The target is a MaoC-like domain-containing protein, and the sequence used may be a single domain of it. Its binding site ran from a largely nonpolar helical face, across an extended loop and neighbouring strands, to a loop rich in charged residues.

Target sequence: MQYYEDLEVGRVTKFGHYDVTREEVIEFAKKYDPQAFHLDDEAAAATHFGRLSASGWHTAAMTMSMTVANLLNNKQAGLGSPGIDELRWIKPVYPGDTLRCENTLLEKRRSKTRPEMGIIKGETRVFNQNDELVMSFKALGLVATRDPAGTD

The starting design was a 76-residue minibinder with three helices.

Starting sequence: LNLKDYEVSEEEVEGPETDEEFFQMLRKLVENEGRRLAKLAEMVGSKEREKLFKEHIAFLWENFEVVKRRVEERNQ

This is the structural model for those sequences.
């Protein structure tokens, strides 16, 4: 179990491996972002993307699957996340890309009124196989404390 | 997908003053996470990803119950 006290501000955690397939790109876009350049090679070739690309929302979904695996693997004593901020799609993601993540813990603090809980803020950055940044966001998380009587 | 429909602000997570308000906030967070992951299973579905997401939500509920019991025992 990884509790609030075990987390270190400034630590970078590297995780995840996601192979982007053409079939998933098209399947996602048909349902959730049906723009021609996410569905059709010739339509995409006519755009600044130049080739079929994944929806930015699909990149976010792929990232969440890697994030969940990492949280379970570390057994982080999570209590949920109230949201994300500053989501940026920086570079296109294409079929054949392999994605990975880095998370940097930016801040942590104990709840003022709830000693059983800490609040953390991290930045997740997503990279392709060429180490190019494709997406980033910041997220809040709630994490159980190991010792409610502890102090920062 | 509109992620804003499921947001809880930093101020909301600092605001609970009563135990019941705290439990309601935590319950809302786990329920919202469950809704988001159910949508993700549809979007990037595989049986392995769906199992992973269900395991994560179950783990969040376990952590919630531990915290809830600690609070209740502190009040005895």
């Amino acid at each position: 179990m990884q509790y609030y006290e075990d987390l270190e501000v400034g630590r970078v955690t590297k995780f995840g491996h996601y192979d982007v397939t053409r079939e998933e790109v098209i399947e996602f876009a048909k349902k959730y972002d049906p723009q021609a350049f996410h569905l059709d090679d010739e339509a995409a070739a006519a755009t600044h993307f130049g080739r079929l690309s994944a929806s930015g929302w699909h990149t976010a979904a792929m990232t969440m699957s890697m994030t969940v695996a990492n949280l379970l693997n570390n057994k982080q004593a999570g209590l949920g996340s109230p949201g994300i901020d500053e989501l940026r799609w920086i570079k296109p993601v294409y079929p054949g890309d392999t994605l990975r993540c880095e998370n940097t813990l930016l801040e942590k603090r104990r709840s003022k009124t709830r000693p059983e809980m800490g609040i953390i803020k991290g930045e997740t950055r997503v990279f392709n196989q060429n180490d190019e940044l494709v997406m980033s966001f910041k997220a809040l998380g709630l994490v159980a404390t190991r010792d409610p009587a502890g102090t920062d | 997908l509109n992620l804003k429909d499921y947001e809880v602000s930093e101020e909301e997570v600092e605001g609970p003053e009563t135990d019941e308000e705290f439990f309601q906030m935590l319950r809302k967070l786990v329920e919202n996470e469950g809704r988001r992951l159910a949508k993700l299973a549809e979007m990037v579905g595989s049986k392995e990803r769906e199992k992973l997401f269900k395991e994560h939500i179950a783990f969040l509920w376990e952590n919630f119950e531990v915290v809830k019991r600690r609070v209740e025992e502190r009040n005895q």

All structures were predicted, and the binding outcomes were computed from their interfaces rather than measured. Each variant was compared with the parent, the best design up to that point, and an edit was carried forward only if its variant became the new parent.

## Variant 1: Phe59→Val

Phe59, in binder helix 3, lay against target Met1, Leu72, Lys75 and Gln76. Replacing it with valine left predicted affinity about the same. Valine reached only Leu72, which suggested that the ring's wider contacts contributed little.

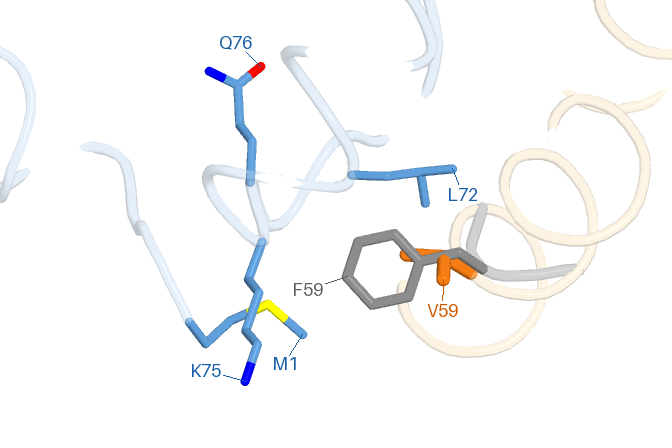
Phe59→Val, with the old side chain in gray, the new one in orange, and target Met1, Leu72, Lys75 and Gln76 in blue. These views use one predicted model apiece and draw its polar contacts as dashes; the description keeps to bonds found in a majority of the models.

## Variant 2: Leu26→Tyr

Tyrosine replaced Leu26, a helix 2 residue resting on target Leu79. The result was a large predicted loss. Tyrosine still met Leu79, but binder Glu17 lost its backbone hydrogen bond to target Arg114, and binder Leu37 lost contact with target Val68. The bulky, polar-tipped ring may have shifted how the binder sat.

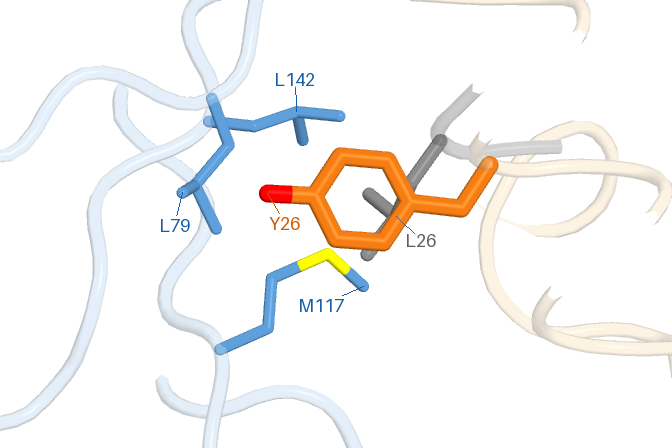
Leu26→Tyr with target Leu79, Met117 and Leu142.

## Variant 3: Leu26→Ile

The same leucine beside target Leu79 was changed to isoleucine. By the model, this variant was about as likely to bind as the parent. Isoleucine kept the Leu79 contact, so the position appeared to tolerate different branching if size and nonpolar character were preserved.

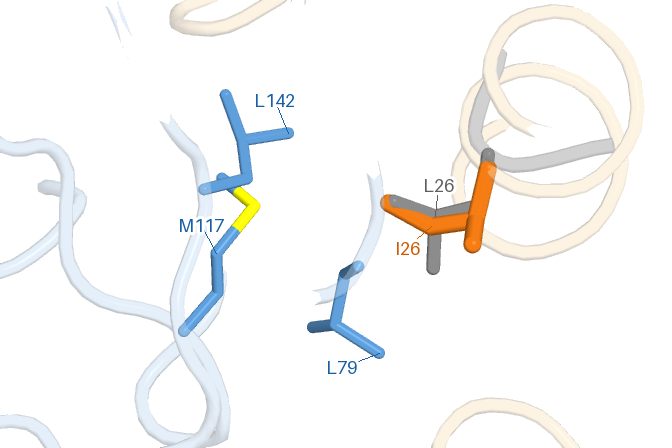
Leu26→Ile with target Leu79, Met117 and Leu142.

## Variant 4: Arg36→Phe

Arg36 in helix 2, which only grazed target Ser81, became phenylalanine. Predicted affinity increased, and this variant became the parent. The ring settled against target Met64, while binder Glu33 gained a hydrogen bond to the Ser81 backbone. A hydrophobic side chain probably suited this nonpolar surface better than a charge with no target partner.

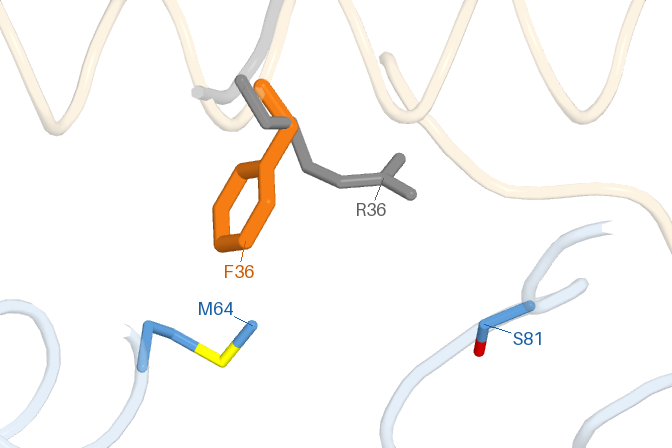
Arg36→Phe shown with target Met64 and Ser81.

## Variant 5: Phe53→Val

In helix 3, valine replaced Phe53, which covered target Ser65 and Val68. There was no clear predicted gain or loss. Valine scarcely reached Val68, and binder Phe36 and Leu52 also lost contacts. The contacts did not explain why this thinner packing was tolerated.

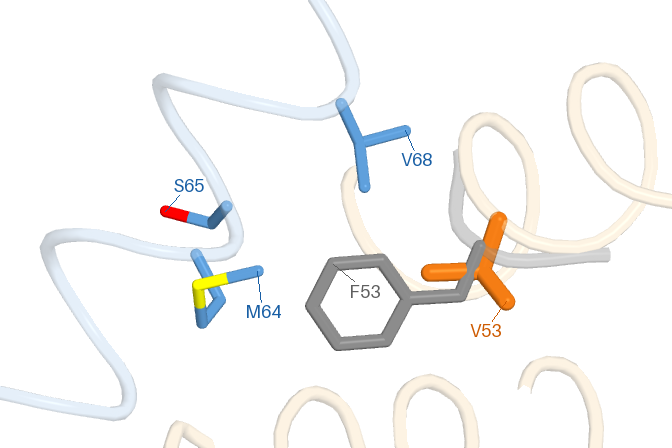
Phe53→Val with target Met64, Ser65 and Val68.

## Variant 6: Leu60→Ser

Leu60 in helix 3, which sat against the target loop at Gly78 and Leu79, was changed to serine. The variant was less likely to bind, by the model, and leucine was retained. Serine made only marginal contact with Gly78, and the hydrogen bond from binder Glu33 to target Ser81 disappeared. A small polar residue probably left the loop poorly supported.

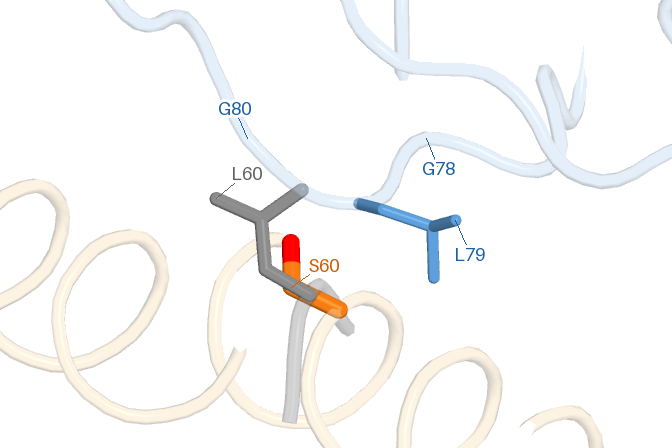
Leu60→Ser with target Gly78, Leu79 and Gly80.

## Variant 7: Arg49→Met

Arg49 in helix 3 touched target Tyr18 and Ser65, hydrogen-bonded to Tyr18 and formed a salt bridge with target Glu24. Changing it to methionine gave a predicted gain and a new parent. Methionine stayed against Tyr18 and Ser65 without the polar bonds, and binder Phe36 switched from target Met64 to Ile84. Arginine's bonds may not have repaid the cost of stripping water from its charge.

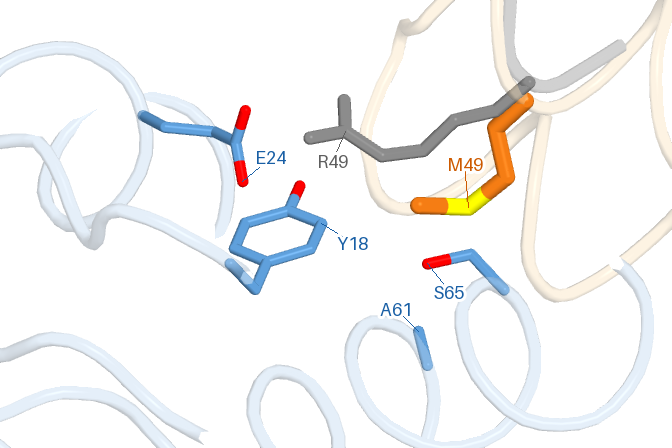
Arg49→Met with target Tyr18, Glu24, Ala61 and Ser65.

## Variant 8: Arg74→Lys

Near the end of helix 3, Arg74 formed a salt bridge with target Glu116 but lay close to the positive target Arg114. With lysine there, predicted affinity held steady. Lysine made no consistent target contact, so an attraction and a repulsion may have been removed together.

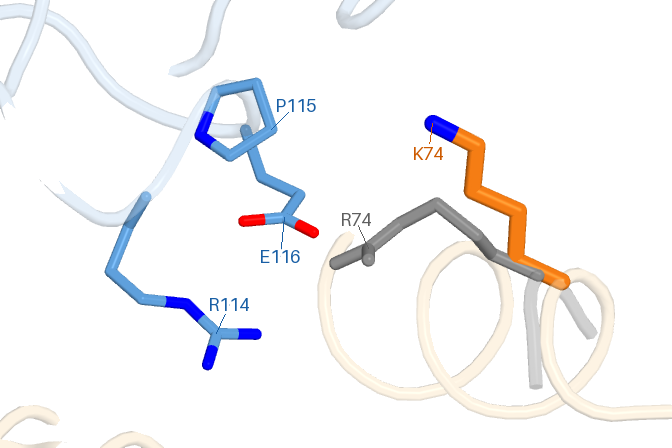
Arg74→Lys with target Arg114, Pro115 and Glu116.

## Variant 9: Leu29→Val

Leu29 in helix 2, in contact with target Pro82 and Leu142, was shortened to valine. The model rated this variant more likely to bind, and it became the parent. Valine kept both contacts and added target Gly80 and Ser81. Its compact shape probably let the helix fit more closely against the loop.

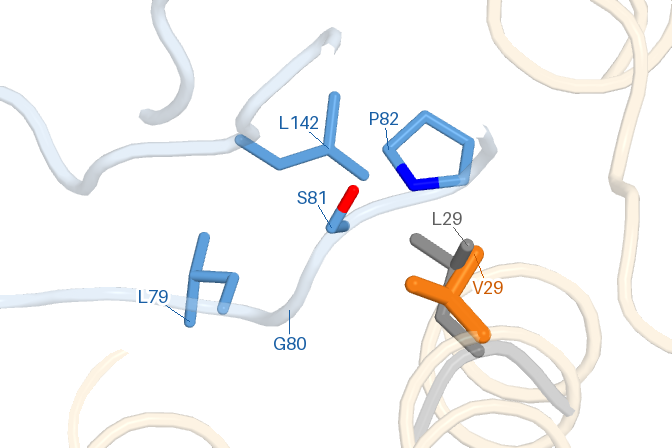
Leu29→Val with target Gly80, Ser81, Pro82 and Leu142.

## Variant 10: Arg74→Glu

This edit reversed the charge of binder Arg74, next to target Arg114 and Glu116. The predicted effect was neutral. Glutamate lay near the like charge of Glu116, while binder Glu17 formed a backbone hydrogen bond to Arg114. Taken with the lysine variant, this suggested that charge mattered little at this helix end.

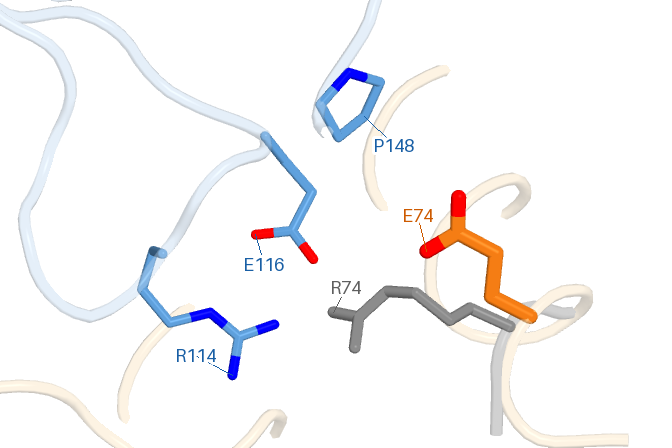
Arg74→Glu with target Arg114, Glu116 and Pro148.

## Variant 11: Phe59→Ala

Binder Phe59, now touching target Met1, Leu72 and Lys75, was cut back to alanine. Predicted affinity was essentially unchanged. Alanine only brushed Leu72, strengthening the inference that the ring was dispensable.

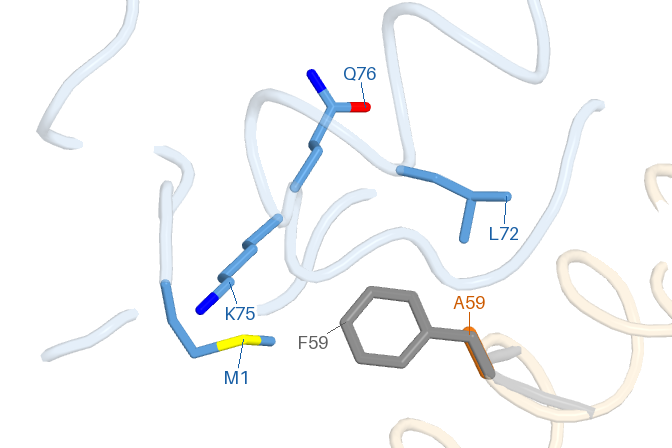
Phe59→Ala with target Met1, Leu72, Lys75 and Gln76.

## Variant 12: Phe59→Leu

Leucine was next placed where Phe59 met target Met1, Leu72 and Lys75. The variant came out level with the parent in predicted binding. Leucine contacted Leu72 alone. With three smaller nonpolar residues tolerated, size seemed unimportant here.

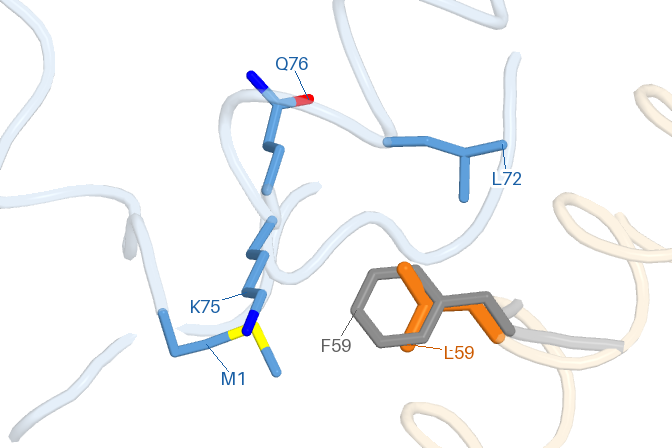
Phe59→Leu with target Met1, Leu72, Lys75 and Gln76.

## Variant 13: Glu14→Phe

Glu14 in helix 1 formed a salt bridge with target Arg109, hydrogen-bonded to target Ser111 and the Lys112 backbone, and touched Ile119. Substituting phenylalanine brought neither a predicted gain nor a loss. The ring lay against Arg109 and Ile119, where nonpolar contact may have offset the missing polar bonds.

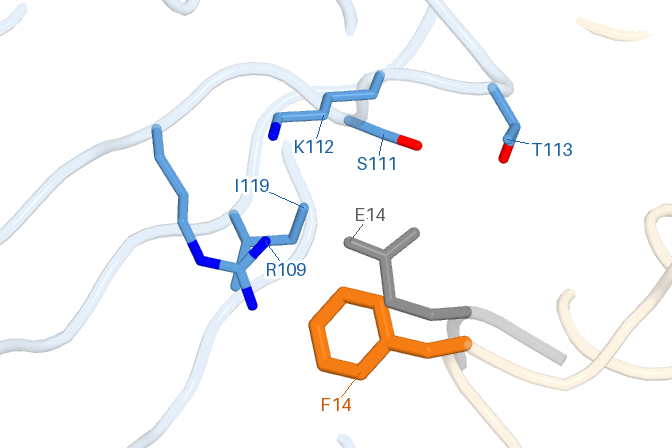
Glu14→Phe with target Arg109, Ser111, Lys112 and Ile119.

## Variant 14: Arg70→Val

Valine replaced Arg70 in helix 3, which hydrogen-bonded to the backbone of target Thr145 and touched Pro148. Binding was about equally likely, by the model. Valine only skimmed target Glu116 and Pro148, suggesting that arginine's hydrogen bond had added little, perhaps because water competed for it.

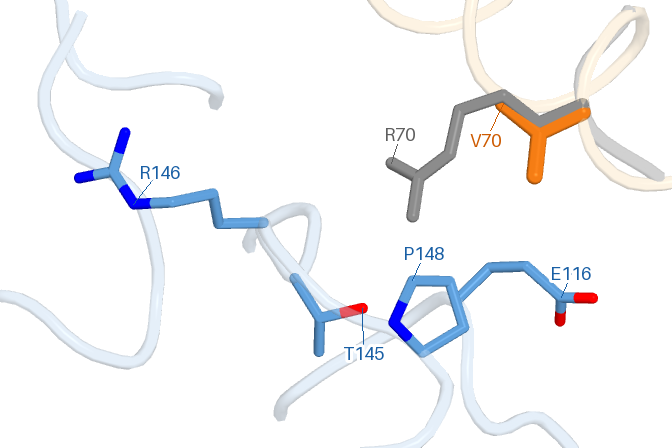
Arg70→Val with target Glu116, Thr145, Arg146 and Pro148.

## Variant 15: Glu55→Leu

Glu55 in helix 3, which leaned on target Leu72, became leucine. No appreciable change in predicted affinity followed. Leucine kept that contact and found no other, so its extra hydrophobic surface apparently went unused.

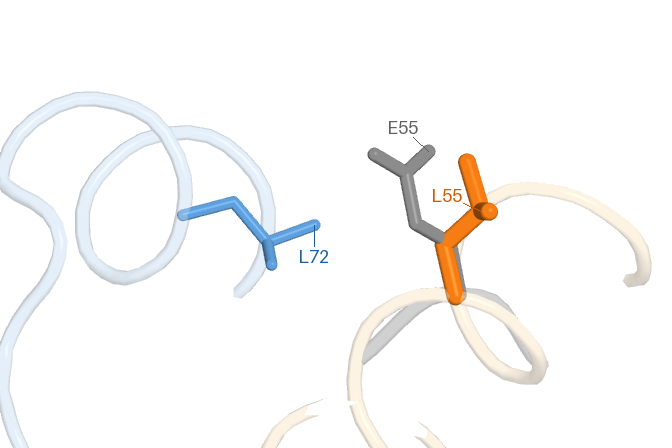
Glu55→Leu shown with target Leu72.

## Variant 16: Glu42→Arg

Glu42 in helix 2, at the limit of contact with target Tyr32, was changed to arginine. Predicted affinity stayed near that of the parent. Arginine was just as loosely engaged, so the position was probably too peripheral for its charge to matter.

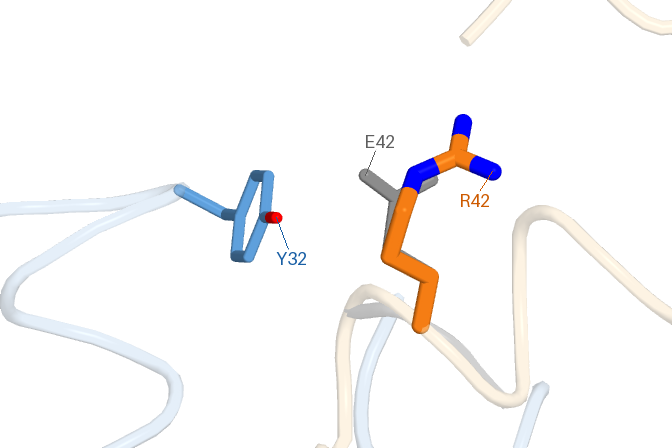
Glu42→Arg shown with target Tyr32.

## Variant 17: Val44→Thr

Threonine replaced Val44, a helix 2 residue adjoining target Glu24 and Phe28. The model found the two designs similarly likely to bind. Threonine lost the Glu24 contact but kept Phe28, and its valine-like shape may have been sufficient.

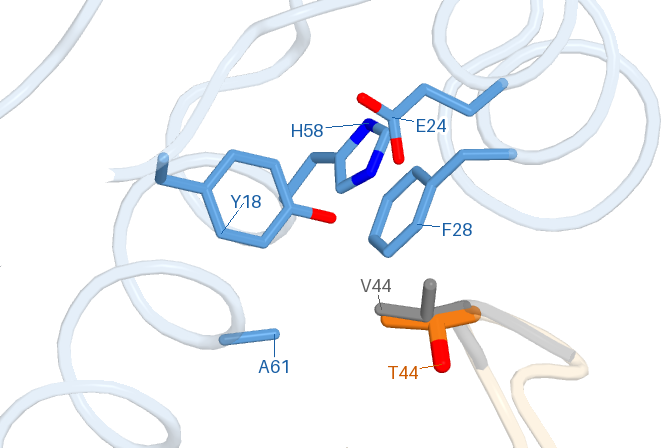
Val44→Thr with target Tyr18, Glu24, Phe28, His58 and Ala61.

## Variant 18: Arg70→His

Binder Arg70, which reached the target's Thr145 backbone and Pro148, was changed to histidine. Predicted affinity was again about the same. Histidine had no persistent target contact, consistent with the valine variant in pointing to a minor role for this position.

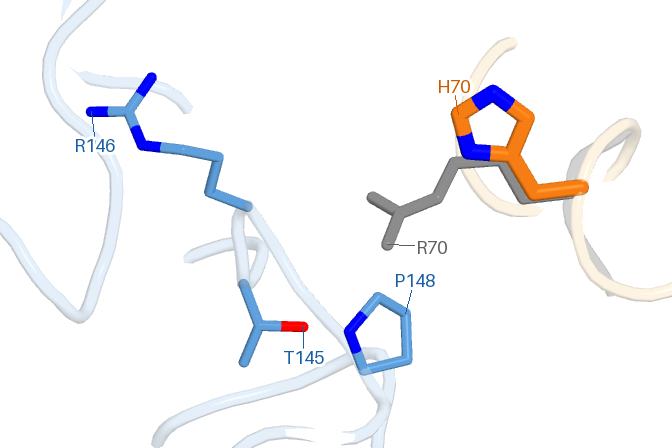
Arg70→His with target Thr145, Arg146 and Pro148.

## Final design

The best design was variant 9, which carried Leu29→Val/Arg36→Phe/Arg49→Met and showed a large predicted gain over the start, with a confidently modelled interface.

Final sequence: LNLKDYEVSEEEVEGPETDEEFFQMLRKVVENEGRFLAKLAEMVGSKEMEKLFKEHIAFLWENFEVVKRRVEERNQ

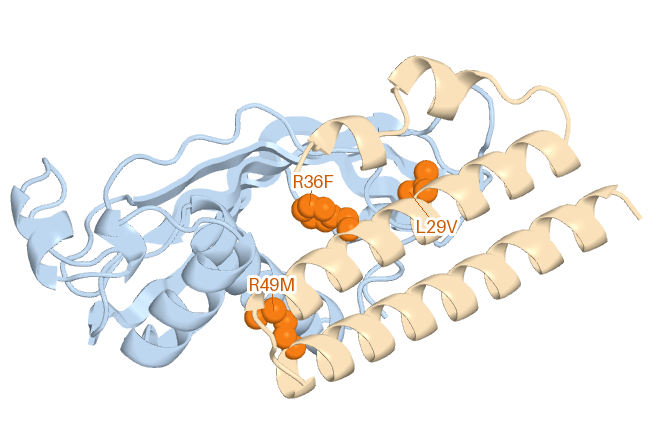
The final complex, with the target in pale blue, the binder in pale orange and the side chains that differ from the start as orange spheres.

## What the predictions favored

The predictions favored well-fitted nonpolar side chains along the target loop from Gly78 to Ile84. On the binder, this meant leucine or isoleucine at 26 against target Leu79, a compact valine at 29 beside Gly80 to Pro82, phenylalanine at 36 near Ile84, and leucine at 60 over Gly78 to Gly80. Beside target Tyr18 and Ser65, methionine at binder position 49 was preferred even to a salt-bridging arginine.

Binder Leu37, Leu40, Leu52 and His56 covered the target's helical face, and binder Asp19 and Phe22 engaged target Arg114, although these positions were not varied. Binder positions 14, 42, 44, 53, 55, 59, 70 and 74 accepted the single edits tried, even where contacts disappeared, so a visible contact alone was a poor guide to importance. The choices to avoid, by the model, were a bulky ring such as tyrosine at 26, a small polar residue such as serine at 60, and arginine at 36 or 49.